# Mutating a minibinder against a GyrI-like protein

The target was a GyrI-like domain-containing protein from Paenibacillaceae, possibly a single domain of the full protein.

Target sequence: MMTNLDDIVEARICKFESLVLIGFSGQSMEEEDTVFRKLNERMNEIANAKSHVQYLVVSGKNPIPFVGIEVTASGNVPNGMNVMIIPVGEYVVFKFKKEHIGEFWSHVCTIDNQQKYRIDLSKPRFEIFKPELQGSEFIEWYIPT

Starting design: MSEEELKERKEFARADNYMGFILQVQEAKSGEEAEEARREIEEARERDVLTEENFEKLMEMLRSL

Backbone model:
Amino acid sequence: MMTNLDDIVEARICKFESLVLIGFSGQSMEEEDTVFRKLNERMNEIANAKSHVQYLVVSGKNPIPFVGIEVTASGNVPNGMNVMIIPVGEYVVFKFKKEHIGEFWSHVCTIDNQQKYRIDLSKPRFEIFKPELQGSEFIEWYIPT
Amino acid sequence: MSEEELKERKEFARADNYMGFILQVQEAKSGEEAEEARREIEEARERDVLTEENFEKLMEMLRSL
Repeated sequence: MMTNLDDIVEARICKFESLVLIGFSGQSMEEEDTVFRKLNERMNEIANAKSHVQYLVVSGKNPIPFVGIEVTASGNVPNGMNVMIIPVGEYVVFKFKKEHIGEFWSHVCTIDNQQKYRIDLSKPRFEIFKPELQGSEFIEWYIPT
Repeated sequence: MSEEELKERKEFARADNYMGFILQVQEAKSGEEAEEARREIEEARERDVLTEENFEKLMEMLRSL
């Protein structure tokens, strides 16, 4: 088993403009599947979608999921859906093999690695379900600085 | 989503829960906060939303406080 985060990840800096997402929140990570299913069933109700690429946003220490799609503006939120905003700023993008997900989280949250990569785990973090990553062995997590 | 993909996402959710608990244990400032974290970790294990390996690692962290 690898013992150093550098051995399992490729990291890069990505600057985001503010993104507005519309979708659904869950109450626990166990509900992630249900949240995705709700979005898939009702995505056509989101009038000003910029694309159908899905974002999973995870927040808090008792983590909860939000799943949504990017829209051009925060208006016209269908009943039962929520708005989530990804703030403008810099994000570290960690790319690694899915089999290493447990090692990734155990290493990235150490004080040394938080300082080394200049990340802020108190803020929401997210995964983008890019078409090119679907079916691959890789996953990317975006963590704000 | 295929059965394999669903199983994979459930493992990712367990990994997210694990990271959340690591942060809670690191931030515990008192015996009361540490005991609260212990109870939540034990409940998560009972709900099968935390692997046995990660449960044992968290308990080791708590013992070292």

The design, a 65-residue minibinder, lay against the target mainly through its first helix. Near the helix's start, Glu8 formed a salt bridge with the target's Lys98, and Arg9 did so with the target's Glu32 and Glu127. In the middle, Phe12, Asp16 and Met19 met a largely nonpolar target surface including Met29, Ile101, Trp105 and Cys109. Farther along, Leu23 rested on the target's Leu121, and Glu27 paired with the target's Lys61. Outside this helix, the binder's Arg47 and Val49 reached the target's Glu30.

All structures here were predicted, and every change in binding came from a model's assessment of those interfaces, not from measurement. Each mutant was made from the best binder so far, called the baseline, and compared with it.

## 1. Gln24→Leu

Gln24→Leu ranked about the same as the starting design. The glutamine, in the first helix, had lain against the target's Lys61 and hydrogen-bonded to its Asn62. Leucine cannot form that bond and found no lasting partner, suggesting that these contacts mattered little. Gln24 stayed.

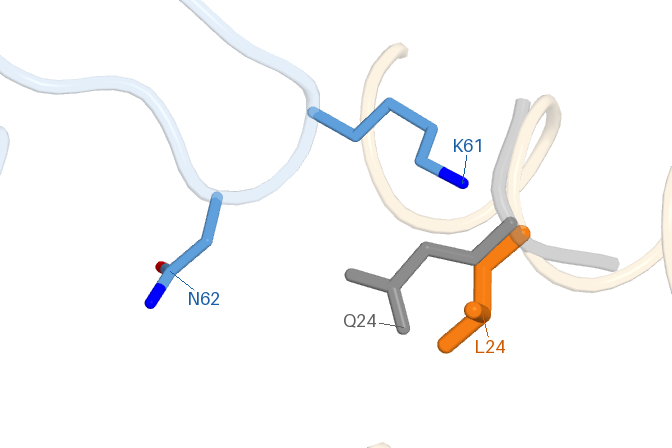
Gln24→Leu near the target's Lys61 and Asn62, with the old side chain in gray, the new one in orange and target residues in blue. These views use one predicted model apiece and draw its polar contacts as dashes; a bond that most other predictions lack is treated as absent in the text.

## 2. Leu23→Ala

With Leu23→Ala, computed binding fell sharply. Leucine had made a hydrophobic contact with the target's Leu121, and the mutant could no longer be placed on the target with confidence. Alanine's methyl group was probably too small to anchor this end of the helix, and leucine was retained.

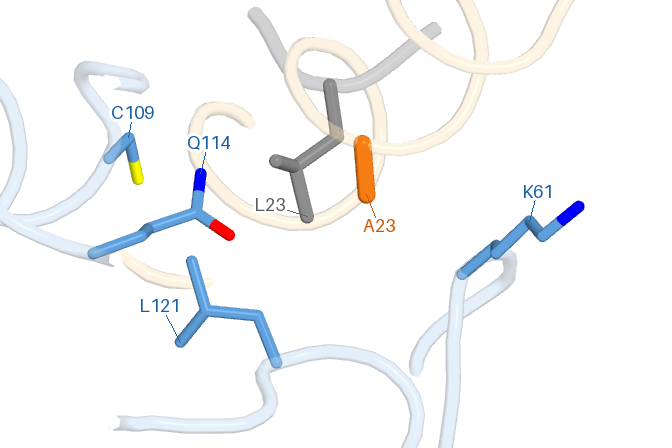
Leu23→Ala with the target's Lys61, Cys109, Gln114 and Leu121.

## 3. Asp16→Phe

Asp16→Phe ranked worse. From mid-helix, the aspartate had touched the target's Met29 and formed a salt bridge with its Arg125. Phenylalanine kept Met29 and reached the target's Val58, Trp105 and Trp141, but gave up the bridge. The added packing apparently did not make up for depriving the arginine of a polar partner.

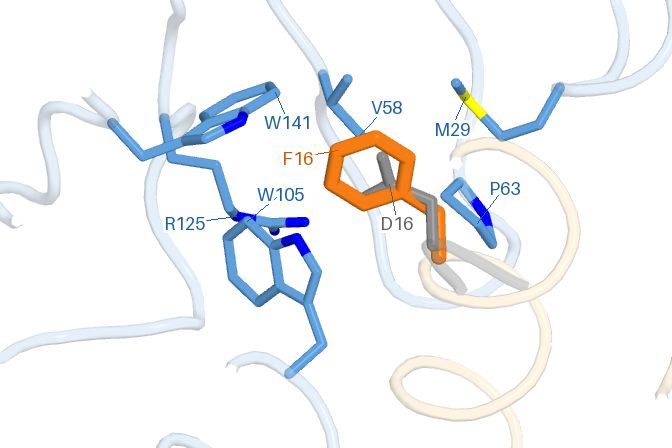
Asp16→Phe among the target's Met29, Val58, Trp105, Arg125 and Trp141.

## 4. Phe21→Leu

Computed binding held steady with Phe21→Leu. Both side chains only grazed the target's Lys61, so this helix position seemed to offer the interface little. The baseline kept its phenylalanine.

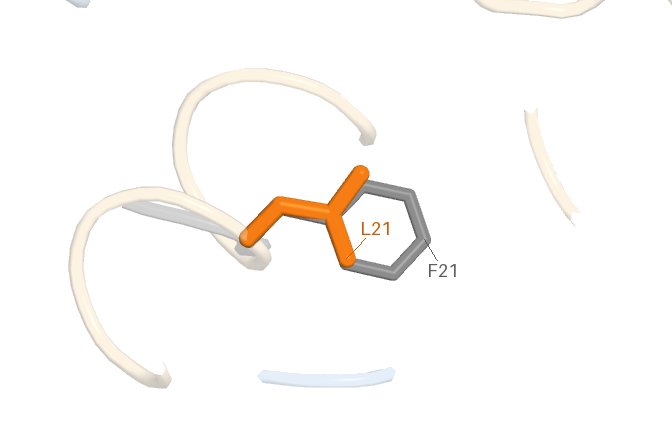
Phe21→Leu, with no target residue near enough to be drawn.

## 5. Asp16→Phe and Val49→Lys

Combining Asp16→Phe with Val49→Lys lowered computed binding. Phenylalanine again traded the salt bridge with the target's Arg125 for nonpolar contacts. Lys49, in a binder loop, leaned on the target's Glu30 as valine had, without forming a salt bridge despite its opposite charge. The binder's Arg47 lost its bridge to Glu30, while its Asn17 gained a hydrogen bond there. The lysine did not rescue Phe16, and both were dropped.

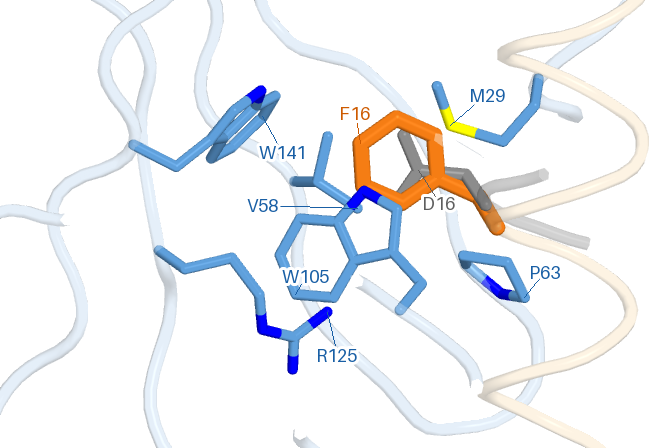
Asp16→Phe in the double mutant, with the target's Met29, Val58, Trp105, Arg125 and Trp141.

## 6. Glu8→Arg

The Glu8→Arg mutant ranked below the baseline. Glutamate had formed a salt bridge with the target's Lys98. Arginine still lay against that lysine but brought a second positive charge close to it, making repulsion the likely cause.

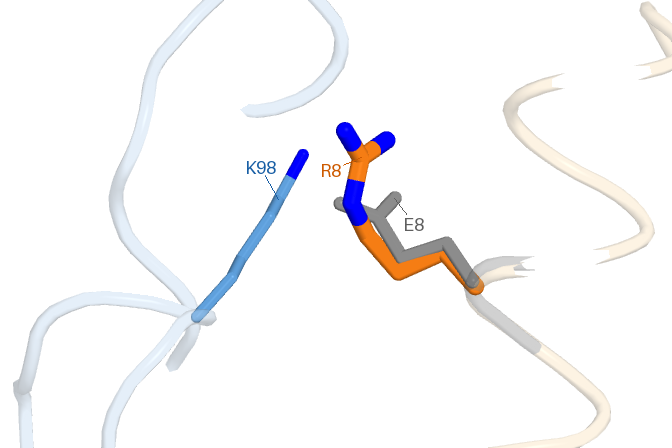
Glu8→Arg beside the target's Lys98.

## 7. Ala13→Gln

Ala13→Gln left the ranking essentially unchanged. Glutamine kept alanine's contact with the target's Met29 and extended to hydrogen-bond with its Glu32. Such a bond may gain little when it merely replaces bonds to water. The mutation was not adopted.

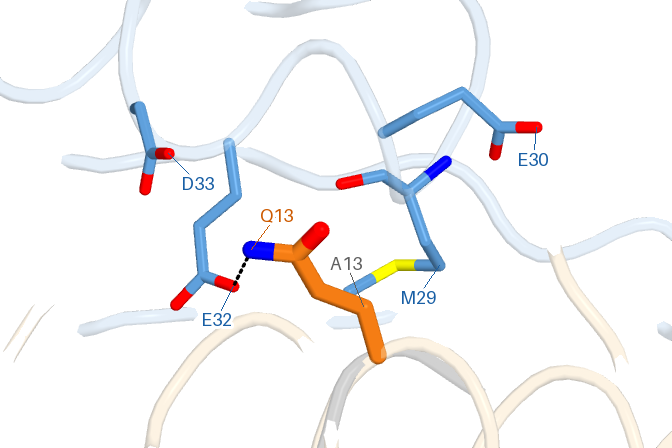
Ala13→Gln near the target's Met29, Glu30, Glu32 and Asp33.

## 8. Asp16→Tyr and Met19→Ile

Computed binding went down with Asp16→Tyr and Met19→Ile. Tyrosine pressed against the target's Met29, Leu56, Trp105 and Trp141 but lacked the salt bridge to its Arg125. One helical turn away, the shorter, branched isoleucine kept methionine's contacts with the target's Trp105 and Cys109 but no longer reached Arg125. Both positions had thus let go of the arginine, though their separate effects were unknown.

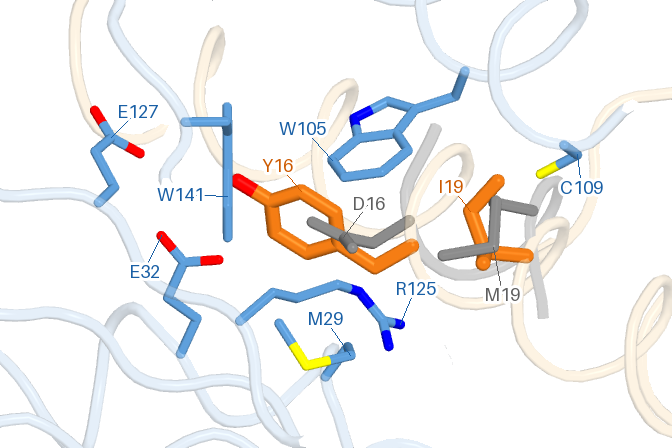
Asp16→Tyr and Met19→Ile with the target's Met29, Trp105, Cys109, Arg125 and Trp141.

## 9. Asp16→Gln

Asp16→Gln ranked better and became the baseline. Glutamine replaced the salt bridge to the target's Arg125 with a hydrogen bond, kept Met29, and also reached the target's Val58, Pro63 and Trp105. Its longer, neutral side chain plausibly suited a nonpolar site bordered by an arginine.

Nearby, the binder's Phe12 gained contacts with the target's Met29, Glu32 and Leu56. The improvement came despite lost salt bridges from the binder's Glu8 to Lys98 and from its Arg9 to Glu127.

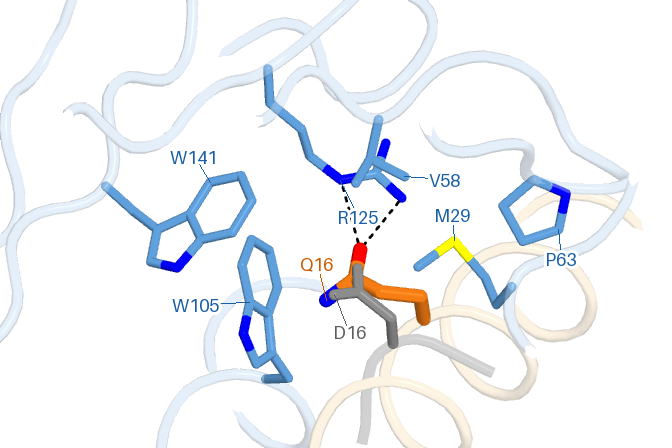
Asp16→Gln among the target's Met29, Val58, Pro63, Trp105 and Arg125.

## 10. Gly20→Arg

Gly20→Arg sent computed binding down from the new baseline. Glycine had only brushed the target's Lys61, whereas arginine hydrogen-bonded to its Asn62 and lay on its Pro63. These added contacts did not explain the decline, although a bulky cation may have been unwelcome near Lys61. Glycine stayed.

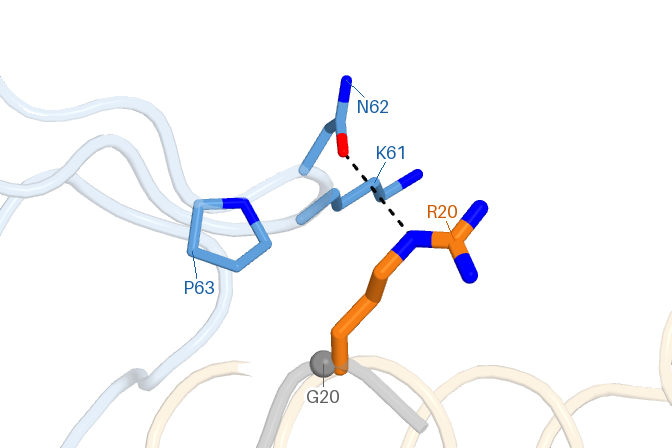
Gly20→Arg beside the target's Lys61, Asn62 and Pro63.

## 11. Gln16→Asn

Shortening the side chain with Gln16→Asn gave a worse ranking. Asparagine still touched the target's Met29 and hydrogen-bonded to its Arg125, but fell short of Val58, Pro63 and Trp105. The binder's Phe12 also lost its recently gained contacts, while the Glu8 and Arg9 salt bridges returned. Taken with the other variants, this suggested that position 16 needed both reach and a polar link to the arginine.

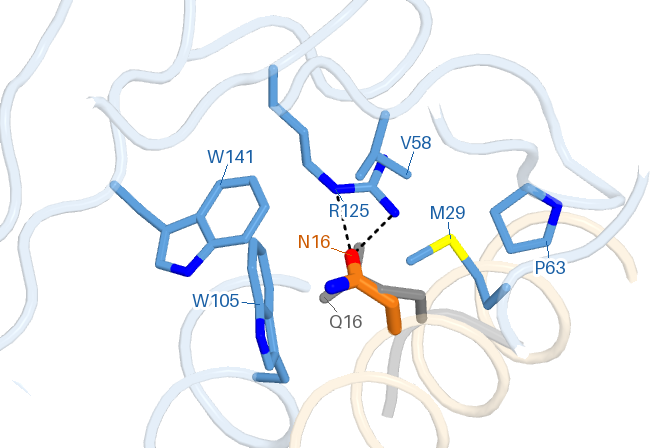
Gln16→Asn with the target's Met29, Val58, Pro63, Trp105 and Arg125.

## 12. Tyr18→Leu

Tyr18→Leu made no appreciable difference to computed binding. The tyrosine ring had rested on the target's Ser106, which the smaller leucine scarcely reached. That contact appeared dispensable, but with nothing gained, Tyr18 remained.

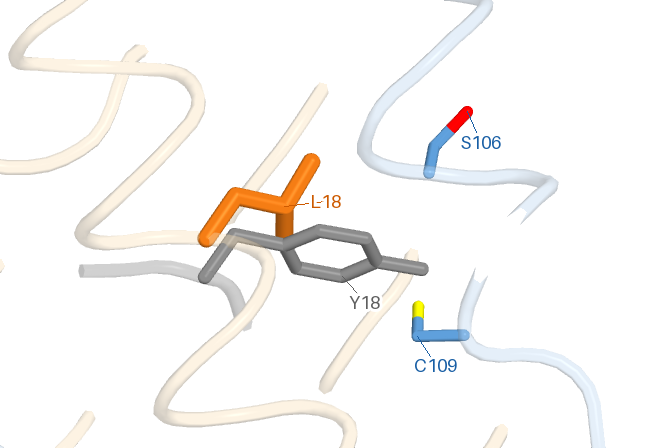
Tyr18→Leu near the target's Ser106 and Cys109.

## 13. Gln26→Glu

The Gln26→Glu mutant ranked level with the baseline. Late in the first helix, glutamine had been lying against the target's Ile111. Glutamate, similar in size but charged, made only glancing contact there, apparently at little cost. It was not carried forward.

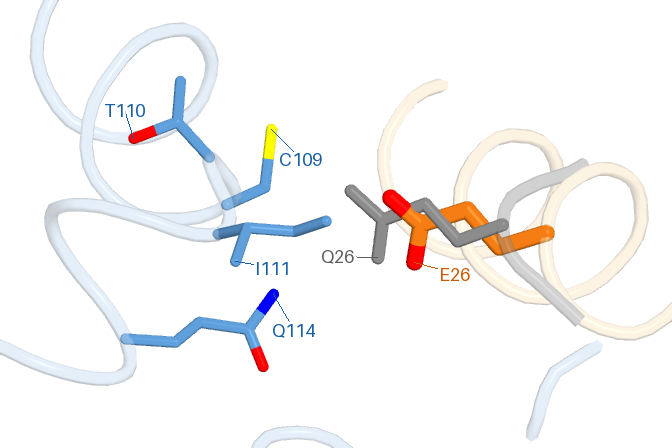
Gln26→Glu with the target's Cys109, Thr110, Ile111 and Gln114.

## 14. Ala13→Ile

With Ala13→Ile, computed binding stayed about where it was. Isoleucine added the target's Glu30 to alanine's contact with Met29. Meanwhile, the binder's Asn17 lost its hydrogen bond to Glu30, and its Gln16 lost touch with the target's Pro63. Gains and losses may have cancelled, and alanine was kept.

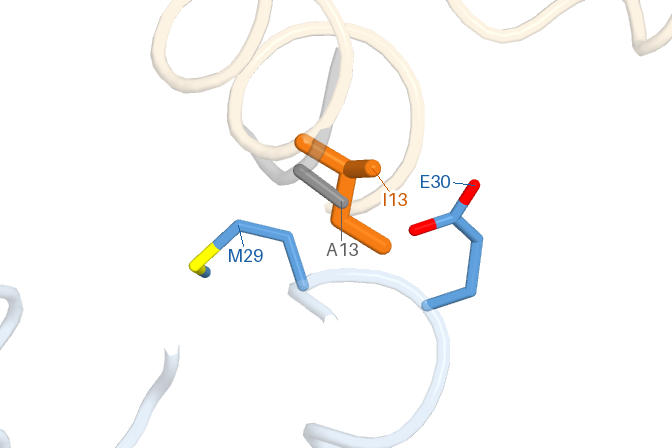
Ala13→Ile beside the target's Met29 and Glu30.

## 15. Phe12→Tyr and Ala28→Val

Phe12→Tyr together with Ala28→Val raised computed binding, and both entered the baseline. Phenylalanine had nestled among the target's Met29, Glu32, Leu56, Ile101, Trp105 and Trp141. Tyrosine kept only Ile101, perhaps because its hydroxyl preferred a more exposed position. Residue 28, in the loop after the helix, had no consistent target contact before or after.

Elsewhere, the binder's Arg9 regained the target's Glu127 and Phe129, and its Leu23 picked up the target's Cys109, while its Gln16 lost Val58 and Pro63. This resettling may have helped, but neither mutation could be credited alone.

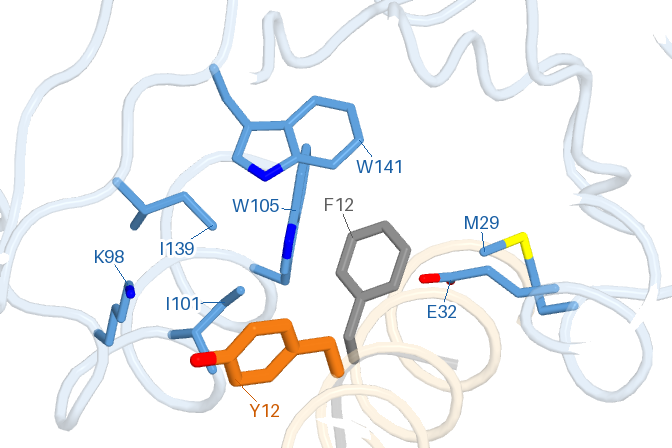
Phe12→Tyr with the target's Met29, Glu32, Lys98, Ile101, Trp105 and Trp141.

## 16. Tyr12→Phe and Tyr18→Glu

The pair Tyr12→Phe and Tyr18→Glu ranked worse. Phenylalanine returned to its broad contact around the target's Met29, Leu56 and Trp105, while glutamate lost the hold Tyr18 had on the target's Ser106. The binder's Arg9 also left Phe129, and its Leu23 left Cys109. Either mutation could have been responsible, so this did not establish that tyrosine was better at position 12. Both tyrosines stayed.

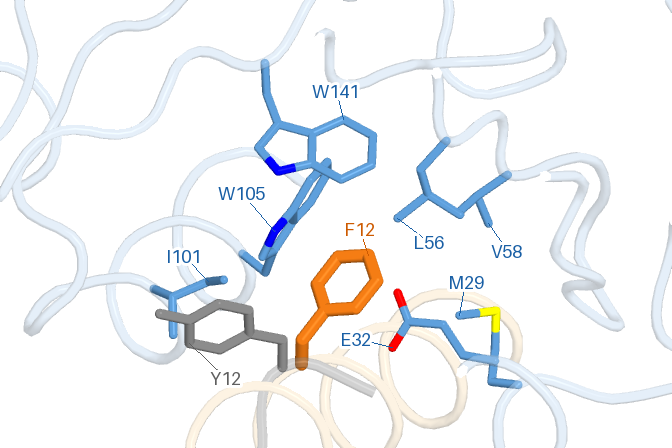
Tyr12→Phe among the target's Met29, Leu56, Val58, Ile101, Trp105 and Trp141.

## 17. Ala13→Ser and Leu23→Tyr

Computed binding dropped steeply with Ala13→Ser and Leu23→Tyr. Serine stayed against the target's Met29 and added a hydrogen bond to its backbone. Leu23 had been touching the target's Lys61, Cys109 and Leu121; the larger tyrosine kept Lys61 but exchanged the hydrophobic partners for Ser122. Since position 13 had tolerated other changes and position 23 had not, tyrosine was the likelier cause, though it was not tested alone.

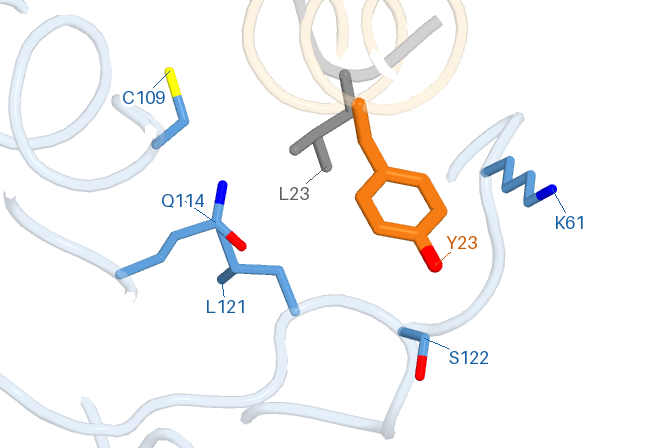
Leu23→Tyr with the target's Lys61, Cys109, Leu121 and Ser122.

## 18. Leu50→Ile

Leu50→Ile ranked better and was carried forward. Neither side chain at this binder loop position made sustained contact with the target, and the only new contact was between the binder's Ile22 and the target's Ser106. The branched isoleucine may have subtly altered the binder's own packing, but the contacts left the gain largely unexplained.

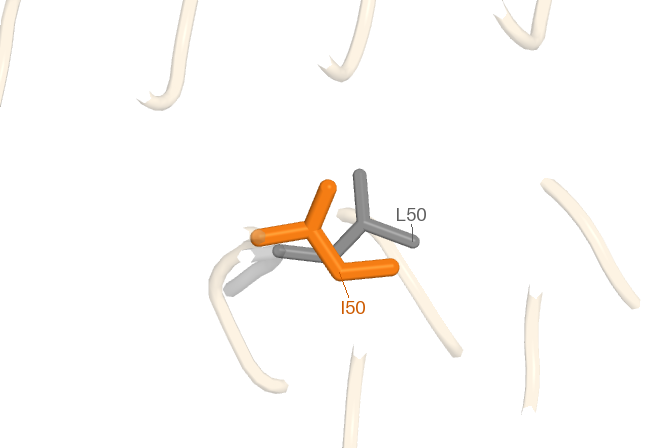
Leu50→Ile, with no target residue close enough to appear.

## 19. Arg9→Asp

Arg9→Asp ranked far worse. Arginine had bridged the target's Glu32 and Glu127 while lying against its Phe129. Aspartate lost all of this and placed a negative charge next to the target's Asp33, and the binder's Met1 came away from the target's Phe36. Replacing attraction with repulsion in this acidic patch probably explained the large loss.

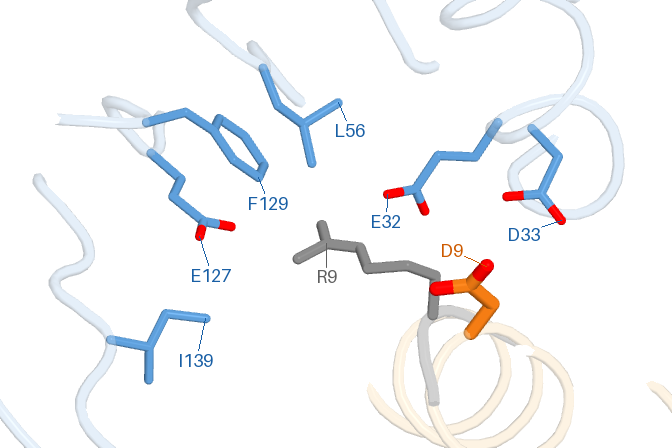
Arg9→Asp with the target's Glu32, Asp33, Glu127 and Phe129.

## The final design

The best design carried Phe12→Tyr, Asp16→Gln, Ala28→Val and Leu50→Ile. It ranked far better than the start, and its interface was predicted with confidence.

Final sequence: MSEEELKERKEYARAQNYMGFILQVQEVKSGEEAEEARREIEEARERDVITEENFEKLMEMLRSL

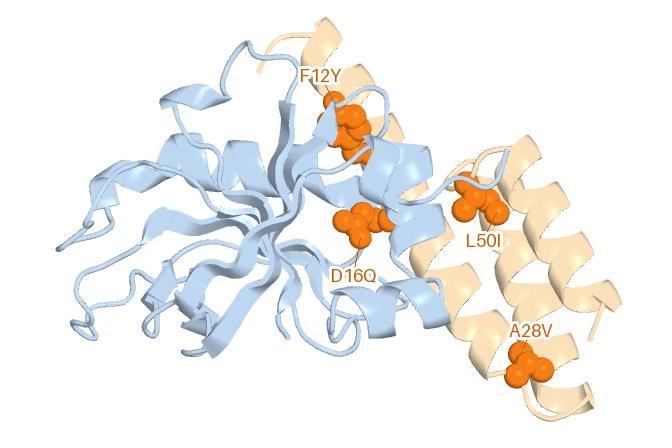
The final complex, with the target in pale blue, the binder in pale orange and side chains that differ from the start as orange spheres.

## What the predictions favored

The predictions favored a helix held at binder positions 9, 16 and 23. Position 9 suited a long cation, arginine, between the target's Glu32 and Glu127. Position 16 did best with glutamine, able to lie against the target's Met29 and Trp105 while hydrogen-bonding to its Arg125. Position 23 suited a medium-sized aliphatic residue, leucine, against the target's Cys109 and Leu121.

Around these, the binder's Met19 covered the target's Trp105 and Cys109, and an aromatic at position 12 met the target's Ile101, although neither position was tested alone. Single mutations at binder positions 13, 18, 21, 24 and 26 changed little. Val28 and Ile50 arrived in better-ranked mutants without steady target contacts, so residues away from the interface also deserved attention.

The predictions argued against an acid at position 9, arginine at 8 or 20, aromatic or shorter side chains at 16, and alanine or probably tyrosine at 23. Extra contacts alone did not reliably raise computed binding; matching charge, reach and polarity to each part of the target appeared to matter more.